Designing a nanobody against a GFA family protein

The target is a GFA family protein from an uncultured Tateyamaria species, and the binder is a nanobody of 125 residues.

Target sequence: MSSDLGLVRWQGPHRILTSAQGFHAQVNLLGLTFELCSASVLLLQSGYTEMTSQATENAVNAGGCYCGAVRYAVSQPPLVKGQCHCRPCQRMSGGAPQYFILVPPNGFAWTAGKPAHFTHPDLKNAVTRYFCKTCGTQLVTTRQDTPGYIVKIGTLDNPGGFVPRVAICHADALGFHTVPEGVQVFDGLPGV

Starting design: QVQLVESGGGSVQAGGSLRLSCAASGRSISDYNMAWFRQAPGKERENVAVILMIEGDTYYAESVKGRFTISRDNAKNTVYLQMNSLKPEDTAVYYCAAISMWAGFDDAEKYAYYWGQGTQVTVSS

Backbone model:
Amino acid sequence: MSSDLGLVRWQGPHRILTSAQGFHAQVNLLGLTFELCSASVLLLQSGYTEMTSQATENAVNAGGCYCGAVRYAVSQPPLVKGQCHCRPCQRMSGGAPQYFILVPPNGFAWTAGKPAHFTHPDLKNAVTRYFCKTCGTQLVTTRQDTPGYIVKIGTLDNPGGFVPRVAICHADALGFHTVPEGVQVFDGLPGV
Amino acid sequence: QVQLVESGGGSVQAGGSLRLSCAASGRSISDYNMAWFRQAPGKERENVAVILMIEGDTYYAESVKGRFTISRDNAKNTVYLQMNSLKPEDTAVYYCAAISMWAGFDDAEKYAYYWGQGTQVTVSS
């Protein structure tokens, strides 16, 4: 138990062994599956929410990969909350837009493990993509021509409060991509 | 191409107030983070305030926090800097800048796309 003041502090993955047979409801959670975590999260959250209603700053902003090997902290408010529809992002997500926050350089730190990284060597201005080498989770992107860390929302411990405010590279959107009401839409990057 | 023109500078006694305006033309400022910088004689230019394009979040240098307010009016394509409780050390040329959406306060100068010509603010004792 590592919670200081908040239920979020120790919402990291519980160690759950998965069998290849028949754990159907949790097909989306491969490897160290969280199927029991779905039922256990309901019971655990009722117990853990009594620790405090105030999550610690780092616990609210913490995140990591599916298997728990790579962790990070976000300690500054995001500069951008958005979704990117470009073709590279579609390839990385498996077809969805990538939902992200931009964190300034002094607001991001790796806290456990070391991510693998990839930068396409043949593309001009290719971004660098950071991922867990063990479970494959796409965690963070950095751009060559801008500062900061583009954090993938699904890797946050508490992604539920995310509301995108901008949709970029929407010229590449697939027909089934959606843009929520109130989101400002750009065919490419703003100001470029 | 964005052109930025500052106005509203001048002389004021310590404790007074001024409001700077930065009128933009060419493109909408809604596509940029916007910033005010200043440069006093013999000193390096410093970032004073940033307002983000999305949600309008604001950031300030510690030396002006609580006294200065940055705001924007996208419909008028104009950025403002309200300066209250002015001190002699606020004396400087003030510059408006249009900044990459990917840059915040600490990186604003490096990622500025467009700059205005500046307006002089002089605060006498």
């Amino acid at each position: 138990m590592s919670s200081d003041l908040g239920l979020v502090r120790w919402q990291g993955p519980h160690r759950i062994l998965t069998s290849a047979q028949g754990f159907h409801a949790q097909v989306n959670l491969l490897g160290l599956t969280f199927e029991l975590c779905s039922a256990s999260v309901l019971l655990l959250q009722s117990g853990y929410t009594e620790m405090t209603s105030q999550a610690t700053e780092n616990a609210v902003n913490a995140g990591g990969c599916y298997c728990g090997a790579v962790r990070y902290a976000v300690s500054q408010p995001p500069l951008v909350k958005g979704q990117c529809h470009c073709r590279p992002c579609q390839r990385m997500s498996g077809g969805a837009p990538q939902y992200f926050i931009l964190v300034p350089p002094n607001g991001f730190a790796w806290t456990a493990g070391k991510p693998a990284h990839f930068t396409h060597p043949d593309l001009k201005n290719a971004v660098t993509r950071y991922f867990c080498k063990t479970c494959g989770t796409q965690l963070v992107t950095t751009r060559q021509d801008t500062p900061g860390y583009i954090v993938k929302i699904g890797t946050l411990d508490n992604p539920g409060g995310f509301v995108p405010r901008v949709a970029i590279c929407h010229a590449d959107a697939l027909g089934f991509h959606t843009v929520p009401e109130g989101v400002q839409v750009f065919d490419g990057l703003p100001g470029v | 191409q964005v052109q930025l023109v500052e106005s509203g500078g001048g002389s004021v006694q310590a404790g007074g107030s001024l409001r700077l305006s930065c009128a933009a033309s060419g493109r909408s400022i809604s596509d940029y983070n916007m910033a005010w910088f200043r440069q006093a004689p013999g000193k390096e230019r410093e970032n004073v305030a940033v307002i983000l394009m999305i949600e309008g979040d604001t950031y300030y240098a510690e030396s002006v926090k609580g006294r200065f307010t940055i705001s924007r009016d996208n419909a008028k394509n104009t950025v403002y800097l309200q300066m209250n409780s002015l001190k002699p050390e606020d004396t400087a040329v003030y510059y408006c800048a249009a900044i990459s959406m990917w840059a915040g306060f600490d990186d604003a100068e490096k990622y500025a796309y467009y700059w205005g010509q500046g307006t002089q603010v002089t605060v006498s004792s």

The starting design uses all three binding loops, with residues numbered sequentially along each chain rather than by an antibody scheme. In CDR1, R27, D31 and Y32 gather around target G191. In CDR2, L52 rests against target L79, and E55 forms salt bridges with target K81 and R165. In CDR3, M101 meets target V80 and P190, W102 lies among mostly hydrophobic side chains, and D106 hydrogen-bonds to target N106.

All structures and binding changes here come from a computer model's assessment of predicted interfaces, not from measurement. Each trial alters the parent sequence, meaning the best design so far, and is compared with it. Substitutions always refer to the binder.

1. What happens with D57N in CDR2 plus M101F and Y111H in CDR3? The combination is predicted to improve binding. F101 keeps methionine's contacts with target V80 and P190 and adds I168 and L189, so its ring plausibly fills this hydrophobic area better. H111 stays against target T146 and P147 but loses D145, while position 57 has no consistent contact either way. The credit cannot be divided, and all three substitutions enter the parent sequence.

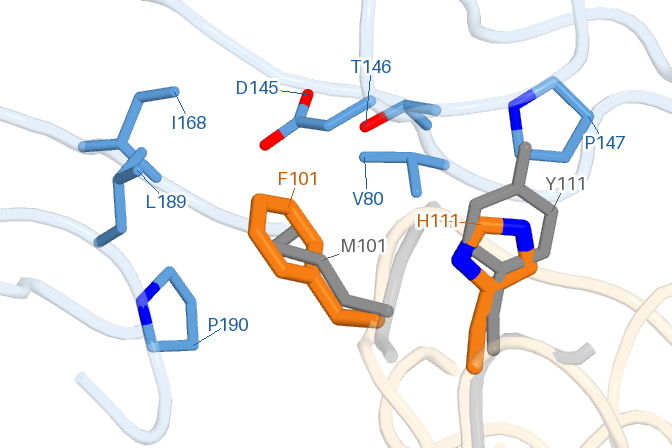
M101F and Y111H near target V80, P147, I168, L189 and P190, with old side chains in gray, new ones in orange and target residues in blue. Throughout, dashed lines are the polar contacts of just the one model drawn; the discussion ignores those that don't recur across predictions.

2. How does Y32L in CDR1 fare? It is a much poorer predicted binder. Tyrosine lies against target G191 and hydrogen-bonds to its backbone, whereas leucine only grazes it. F101 also loses target L189, though H111 gains a hydrogen bond to the backbone of target D145. The shorter, nonpolar leucine seems unable to replace tyrosine here, and Y32 stays.

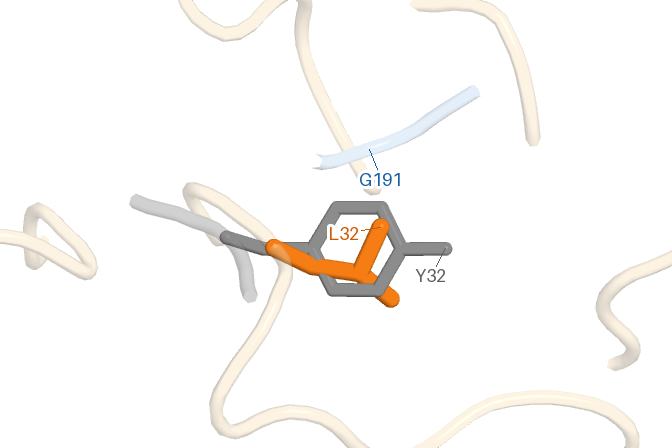
Y32L beside target G191.

3. What about L52R in CDR2 with A103P and Y113K in CDR3? The variant comes out far behind in the prediction and cannot be placed reliably on the target. In the parent sequence, L52 rests against target L79, A103 brushes the same residue, and Y113 just reaches target V192. A charge beside L79 or a proline constraining CDR3 could be responsible, but the trial cannot separate them.

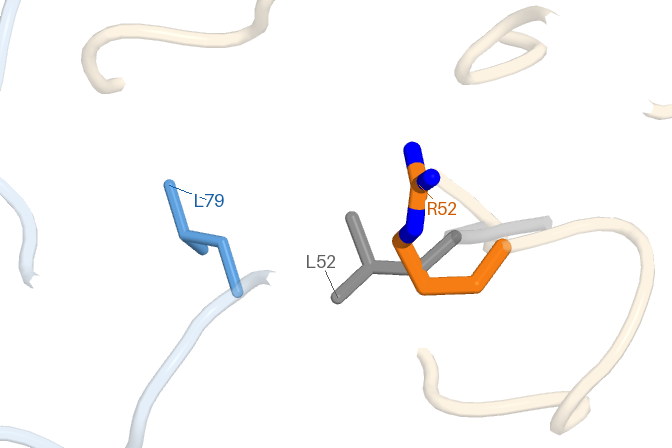
L52R near target L79, with the variant laid onto the earlier design's pose.

4. What follows from R27Q, I54Y and G104L, one in each loop? They are predicted to impair binding severely, leaving no trustworthy pose. Beforehand, R27 hydrogen-bonds to the backbone of target G191, I54 sits against target R165 and V166, and G104 skims target L79. The shorter glutamine may not reach its partner, and the two larger side chains may crowd the interface. None is kept.

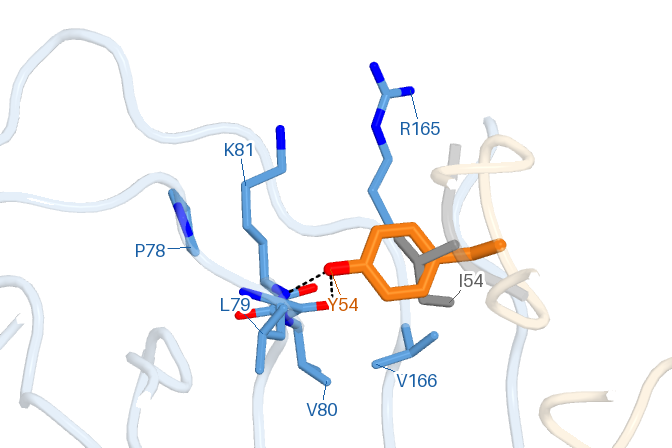
I54Y among target L79, V80, K81, R165 and V166.

5. How do D31N in CDR1, I54V in CDR2 and F101L in CDR3 compare? The modelled interaction gets weaker. L101 holds target P190 but gives up V80, I168 and L189. N31 touches target F186 more lightly than aspartate does, while V54 preserves isoleucine's contacts. Y32 also loses its hydrogen bond, and M53 its contacts with target F186 and P190. The loss of the ring at 101 is a likely contributor, though not an isolated one.

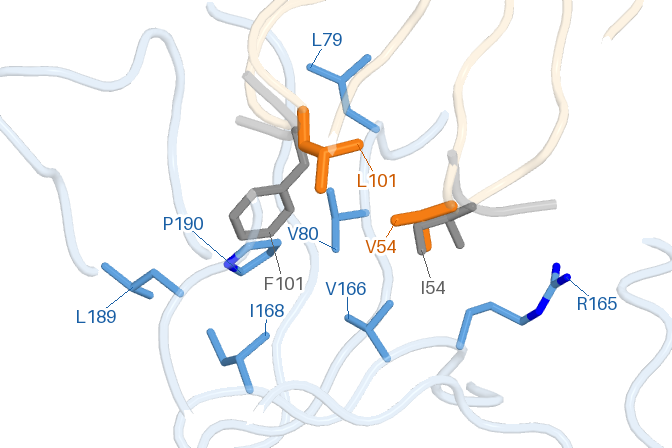
F101L and I54V near target V80, R165, V166, I168, L189 and P190.

6. What does S30R in CDR1 do? Predicted binding is essentially unchanged. Serine and arginine both make only glancing contact with target Q184, which suggests that the added length and charge find no useful partner. The parent sequence keeps serine.

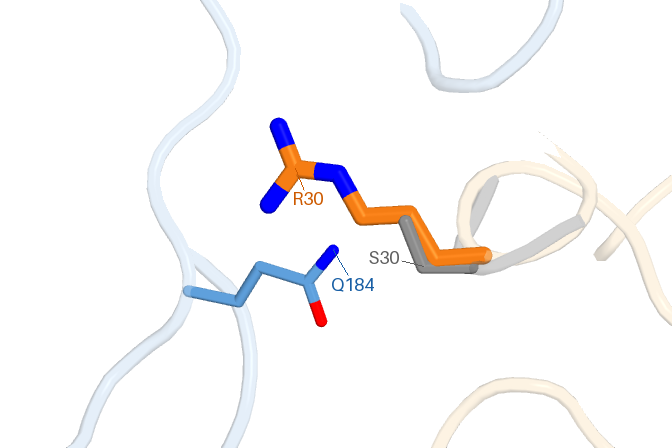
S30R beside target Q184.

7. Where do D31G, L52G and G104P, spread across the three loops, leave the design? It falls far behind in the prediction, with no dependable binding position. The new glycines remove the side chains that meet target F186 and L79, respectively. Proline at 104, also near target L79, restricts a backbone that glycine leaves flexible. Any of these could matter, and all are dropped.

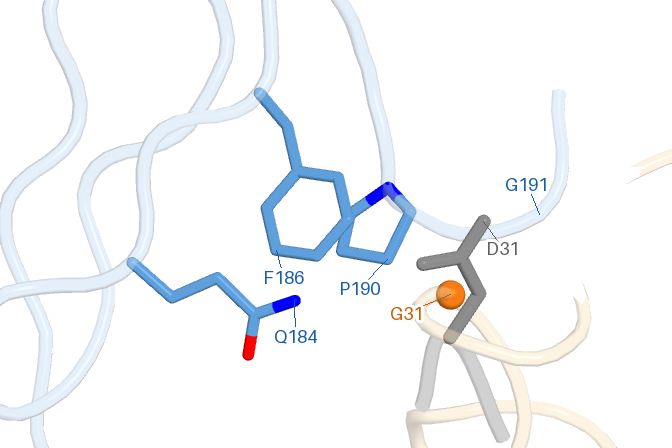
D31G near target Q184, F186, P190 and G191.

8. What comes of Y32W in CDR1 with G104W and D107L in CDR3? The result is a far poorer predicted binder whose placement is uncertain. Y32W removes the tyrosine that bonds to target G191, and D107L changes a residue lying against target P147. G104W puts the largest side chain where there was none, close to target L79. Crowding is a reasonable guess, but no single cause is established.

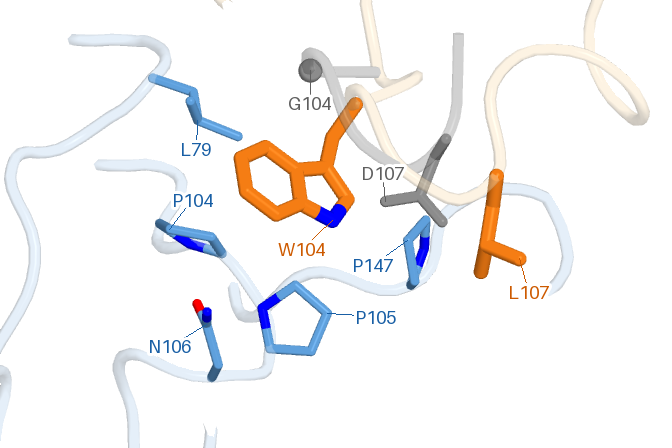
G104W and D107L near target L79, P105, N106 and P147.

9. How does I29F in CDR1 turn out? The modelled interaction gets stronger, although neither side chain makes lasting contact with the target. The effect appears indirect, perhaps through a reshaped CDR1. S30 gains a hydrogen bond to target Q184, D31 trades target F186 for G191, and E55 gains target V80. M53 loses target F186, and Y32 loses its hydrogen bond, so that bond is apparently dispensable. F29 joins the parent sequence.

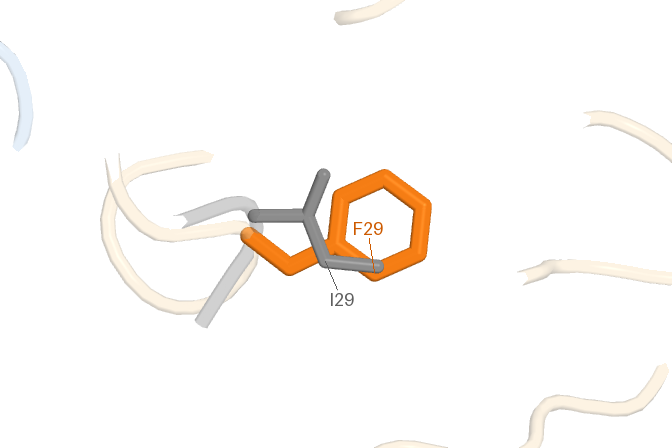
I29F, with no target residue close enough to be drawn.

10. What is the effect of D31L, Y59E and D107W, again one per loop? Binding is predicted to suffer greatly, and the model settles on no reliable arrangement. The two aspartates being replaced lie against target G191 and P147, while Y59 brushes target L79. Exchanging these acids for large hydrophobic groups, or putting a charge near L79, may suit the surface poorly. The parent sequence is retained.

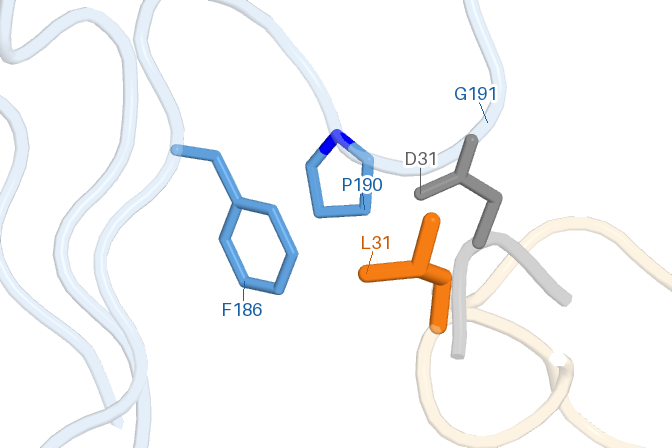
D31L near target F186, P190 and G191.

11. And L52E in CDR2 with D106A and H111Y in CDR3? This set comes out well behind in the prediction, by a large margin and without a credible pose. L52E brings a charge to the hydrophobic contact with target L79, and D106A removes the group that hydrogen-bonds to target N106. H111Y restores the starting residue beside target P147. Since tyrosine sits at that interface in the starting design, the other two are likelier causes.

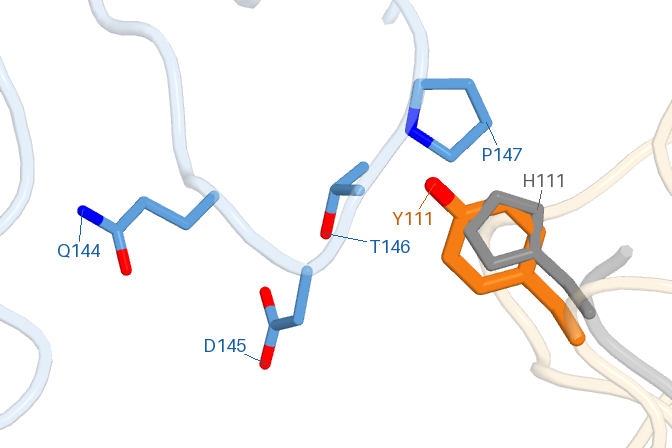
H111Y near target D145, T146 and P147.

12. What results from D31S in CDR1 with I54V and E55D in CDR2? The modelled interaction gets much weaker. D55 forms salt bridges with target K81 and R165, but lacks glutamate's hydrogen bond to the K81 backbone and its close fit against V80, K81 and R165. V54 keeps target R165 and loses Q184, while position 31 switches from target G191 to F186. S30 also loses its hydrogen bond. Reach may matter as well as charge at 55, though the substitutions are not tested separately.

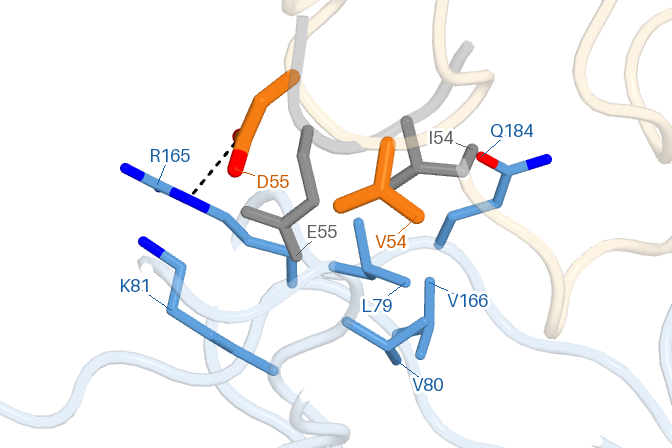
E55D and I54V near target V80, K81, R165, V166 and Q184.

13. What does L52G in CDR2 do alone? It is predicted to impair binding drastically, and the binder has no convincing position on the target. Glycine removes the leucine side chain that rests against target L79 and may also loosen the loop. This fits the poor predictions for every earlier variant that changes position 52, so L52 stays.

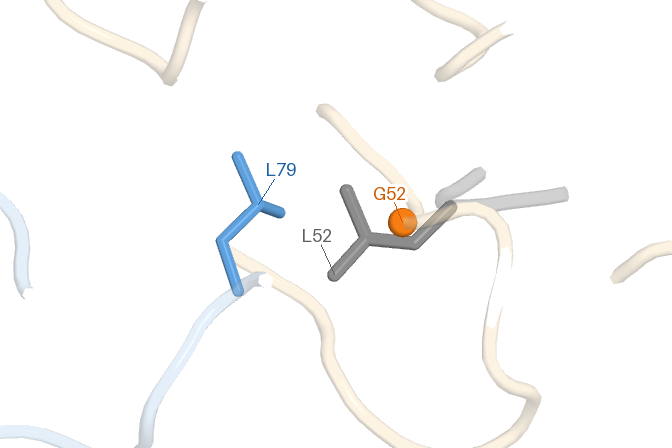
L52G beside target L79.

14. How does F101N in CDR3 fare alone? It is a far poorer predicted binder, for which no pose can be trusted. In the current parent sequence, the ring lies against target V80, V166 and P190. A small polar amide is probably a poor match for these nonpolar groups, in keeping with the contacts lost by leucine in trial 5.

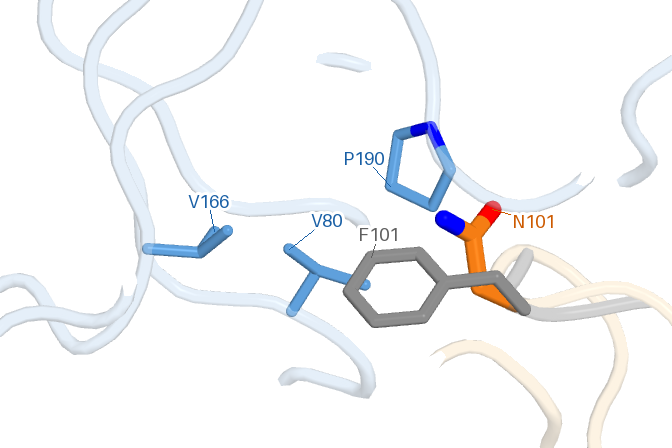
F101N near target V80, V166 and P190, with the variant laid onto the earlier design's pose.

15. What happens with S30L and D31S in CDR1 plus W102F in CDR3? The variant comes out ahead in the prediction. F102 keeps target L102, T146 and P190 but lacks tryptophan's contacts with target V80, F100 and I168. L30 gives up the hydrogen bond to target Q184, and both it and S31 touch the target only lightly. The neighbouring F101 gains target F186, which may help, but the contacts do not clearly explain the gain. All three enter the parent sequence, including D31S, which fares differently with its companions in trial 12.

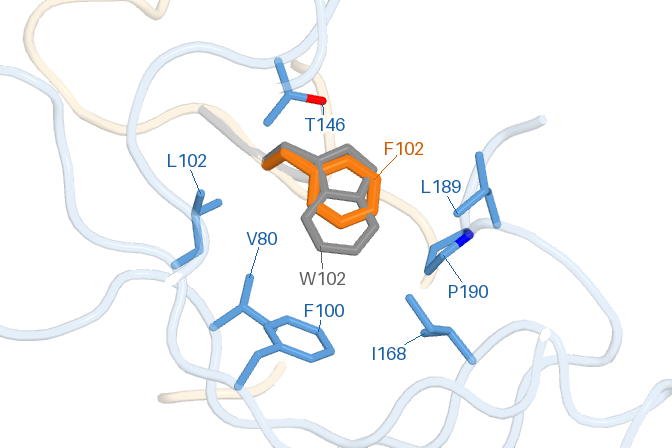
W102F among target V80, F100, L102, T146, I168 and P190.

16. What about L30Y in CDR1 with F101V and G104I in CDR3? The modelled interaction weakens sharply, and the pose becomes uncertain. Valine replaces a ring that spans target V80, V166, F186 and P190. The other substitutions add bulk where contact is faint, at 30 near target Q184 and F186 and at 104 near target L79. Shrinking 101 is a natural suspect, though the others may contribute.

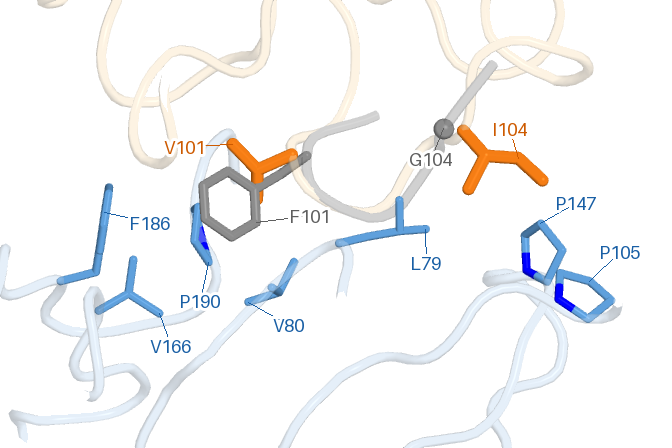
F101V and G104I near target L79, V80, V166, F186 and P190.

17. How do S31E, E55V and A103L, one in each loop, work out? They are predicted to impair binding heavily, and the binder shifts on the target. V55 retains target R165 but loses V80, along with the salt bridge and backbone hydrogen bond to K81. E31 gains closer contact with target F186, P190 and G191, including a hydrogen bond to the G191 backbone. L103 settles against target P147 as D107 and H111 leave it. The new contacts apparently cannot offset the lost ones.

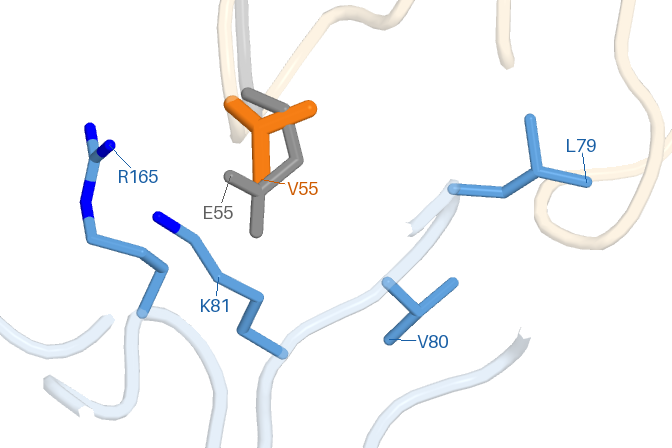
E55V near target L79, V80, K81 and R165.

18. What follows from L30I in CDR1, I54V in CDR2 and F101V in CDR3? The variant is a much poorer predicted binder, with no reliable placement. L30I reshapes a side chain that only skims target Q184 and F186, while I54V trims one lying against target R165, V166 and Q184. F101V again removes the ring from its hydrophobic patch. Every variant with valine at 54 or 101 trails in the prediction, though neither substitution is tested alone.

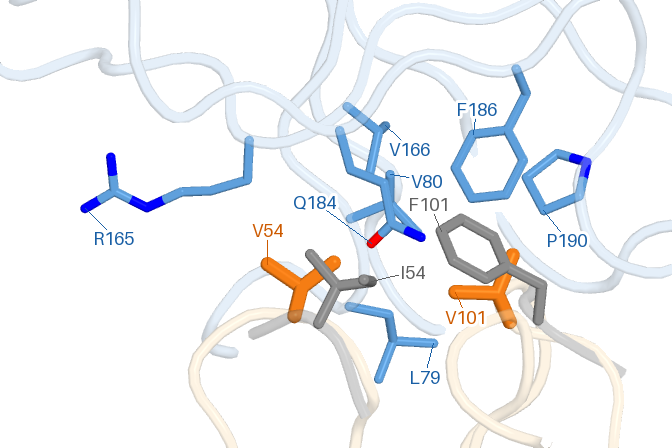
F101V and I54V near target V80, R165, V166, Q184, F186 and P190.

The best design overall comes from trial 15 and carries I29F, S30L, D31S, D57N, M101F, W102F and Y111H. It is a far better predicted binder than the starting design, and its interface is modelled with confidence.

Final design: QVQLVESGGGSVQAGGSLRLSCAASGRSFLSYNMAWFRQAPGKERENVAVILMIEGNTYYAESVKGRFTISRDNAKNTVYLQMNSLKPEDTAVYYCAAISFFAGFDDAEKHAYYWGQGTQVTVSS

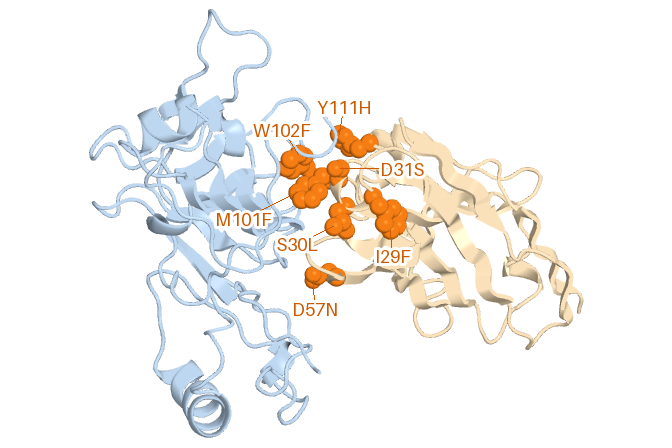
The whole final complex, with the target in pale blue, the binder in pale orange and side chains that differ from the start as orange spheres.

What does this target want from a binder? The predictions favor phenylalanine at binder position 101 against target V80, V166, F186 and P190, leucine at 52 against target L79, and tyrosine at 32 against target G191. They also favor phenylalanine at 29, which seems to act indirectly. Single substitutions support each of these choices.

With less direct evidence, the predictions favor glutamate at 55, long enough to engage both the charge and the backbone of target K81, and isoleucine at 54 against target R165 and V166. An aromatic ring at 102 meets target L102, T146 and P190. Binder D106 supplies a hydrogen bond to target N106, while D107 and H111 cover target P147.

The modelled results argue against smaller or polar side chains at 101, glycine or a charge at 52, leucine at 32, and shortening 54 or 55. Replacing G104 also looks risky, although it is only ever changed alongside other positions.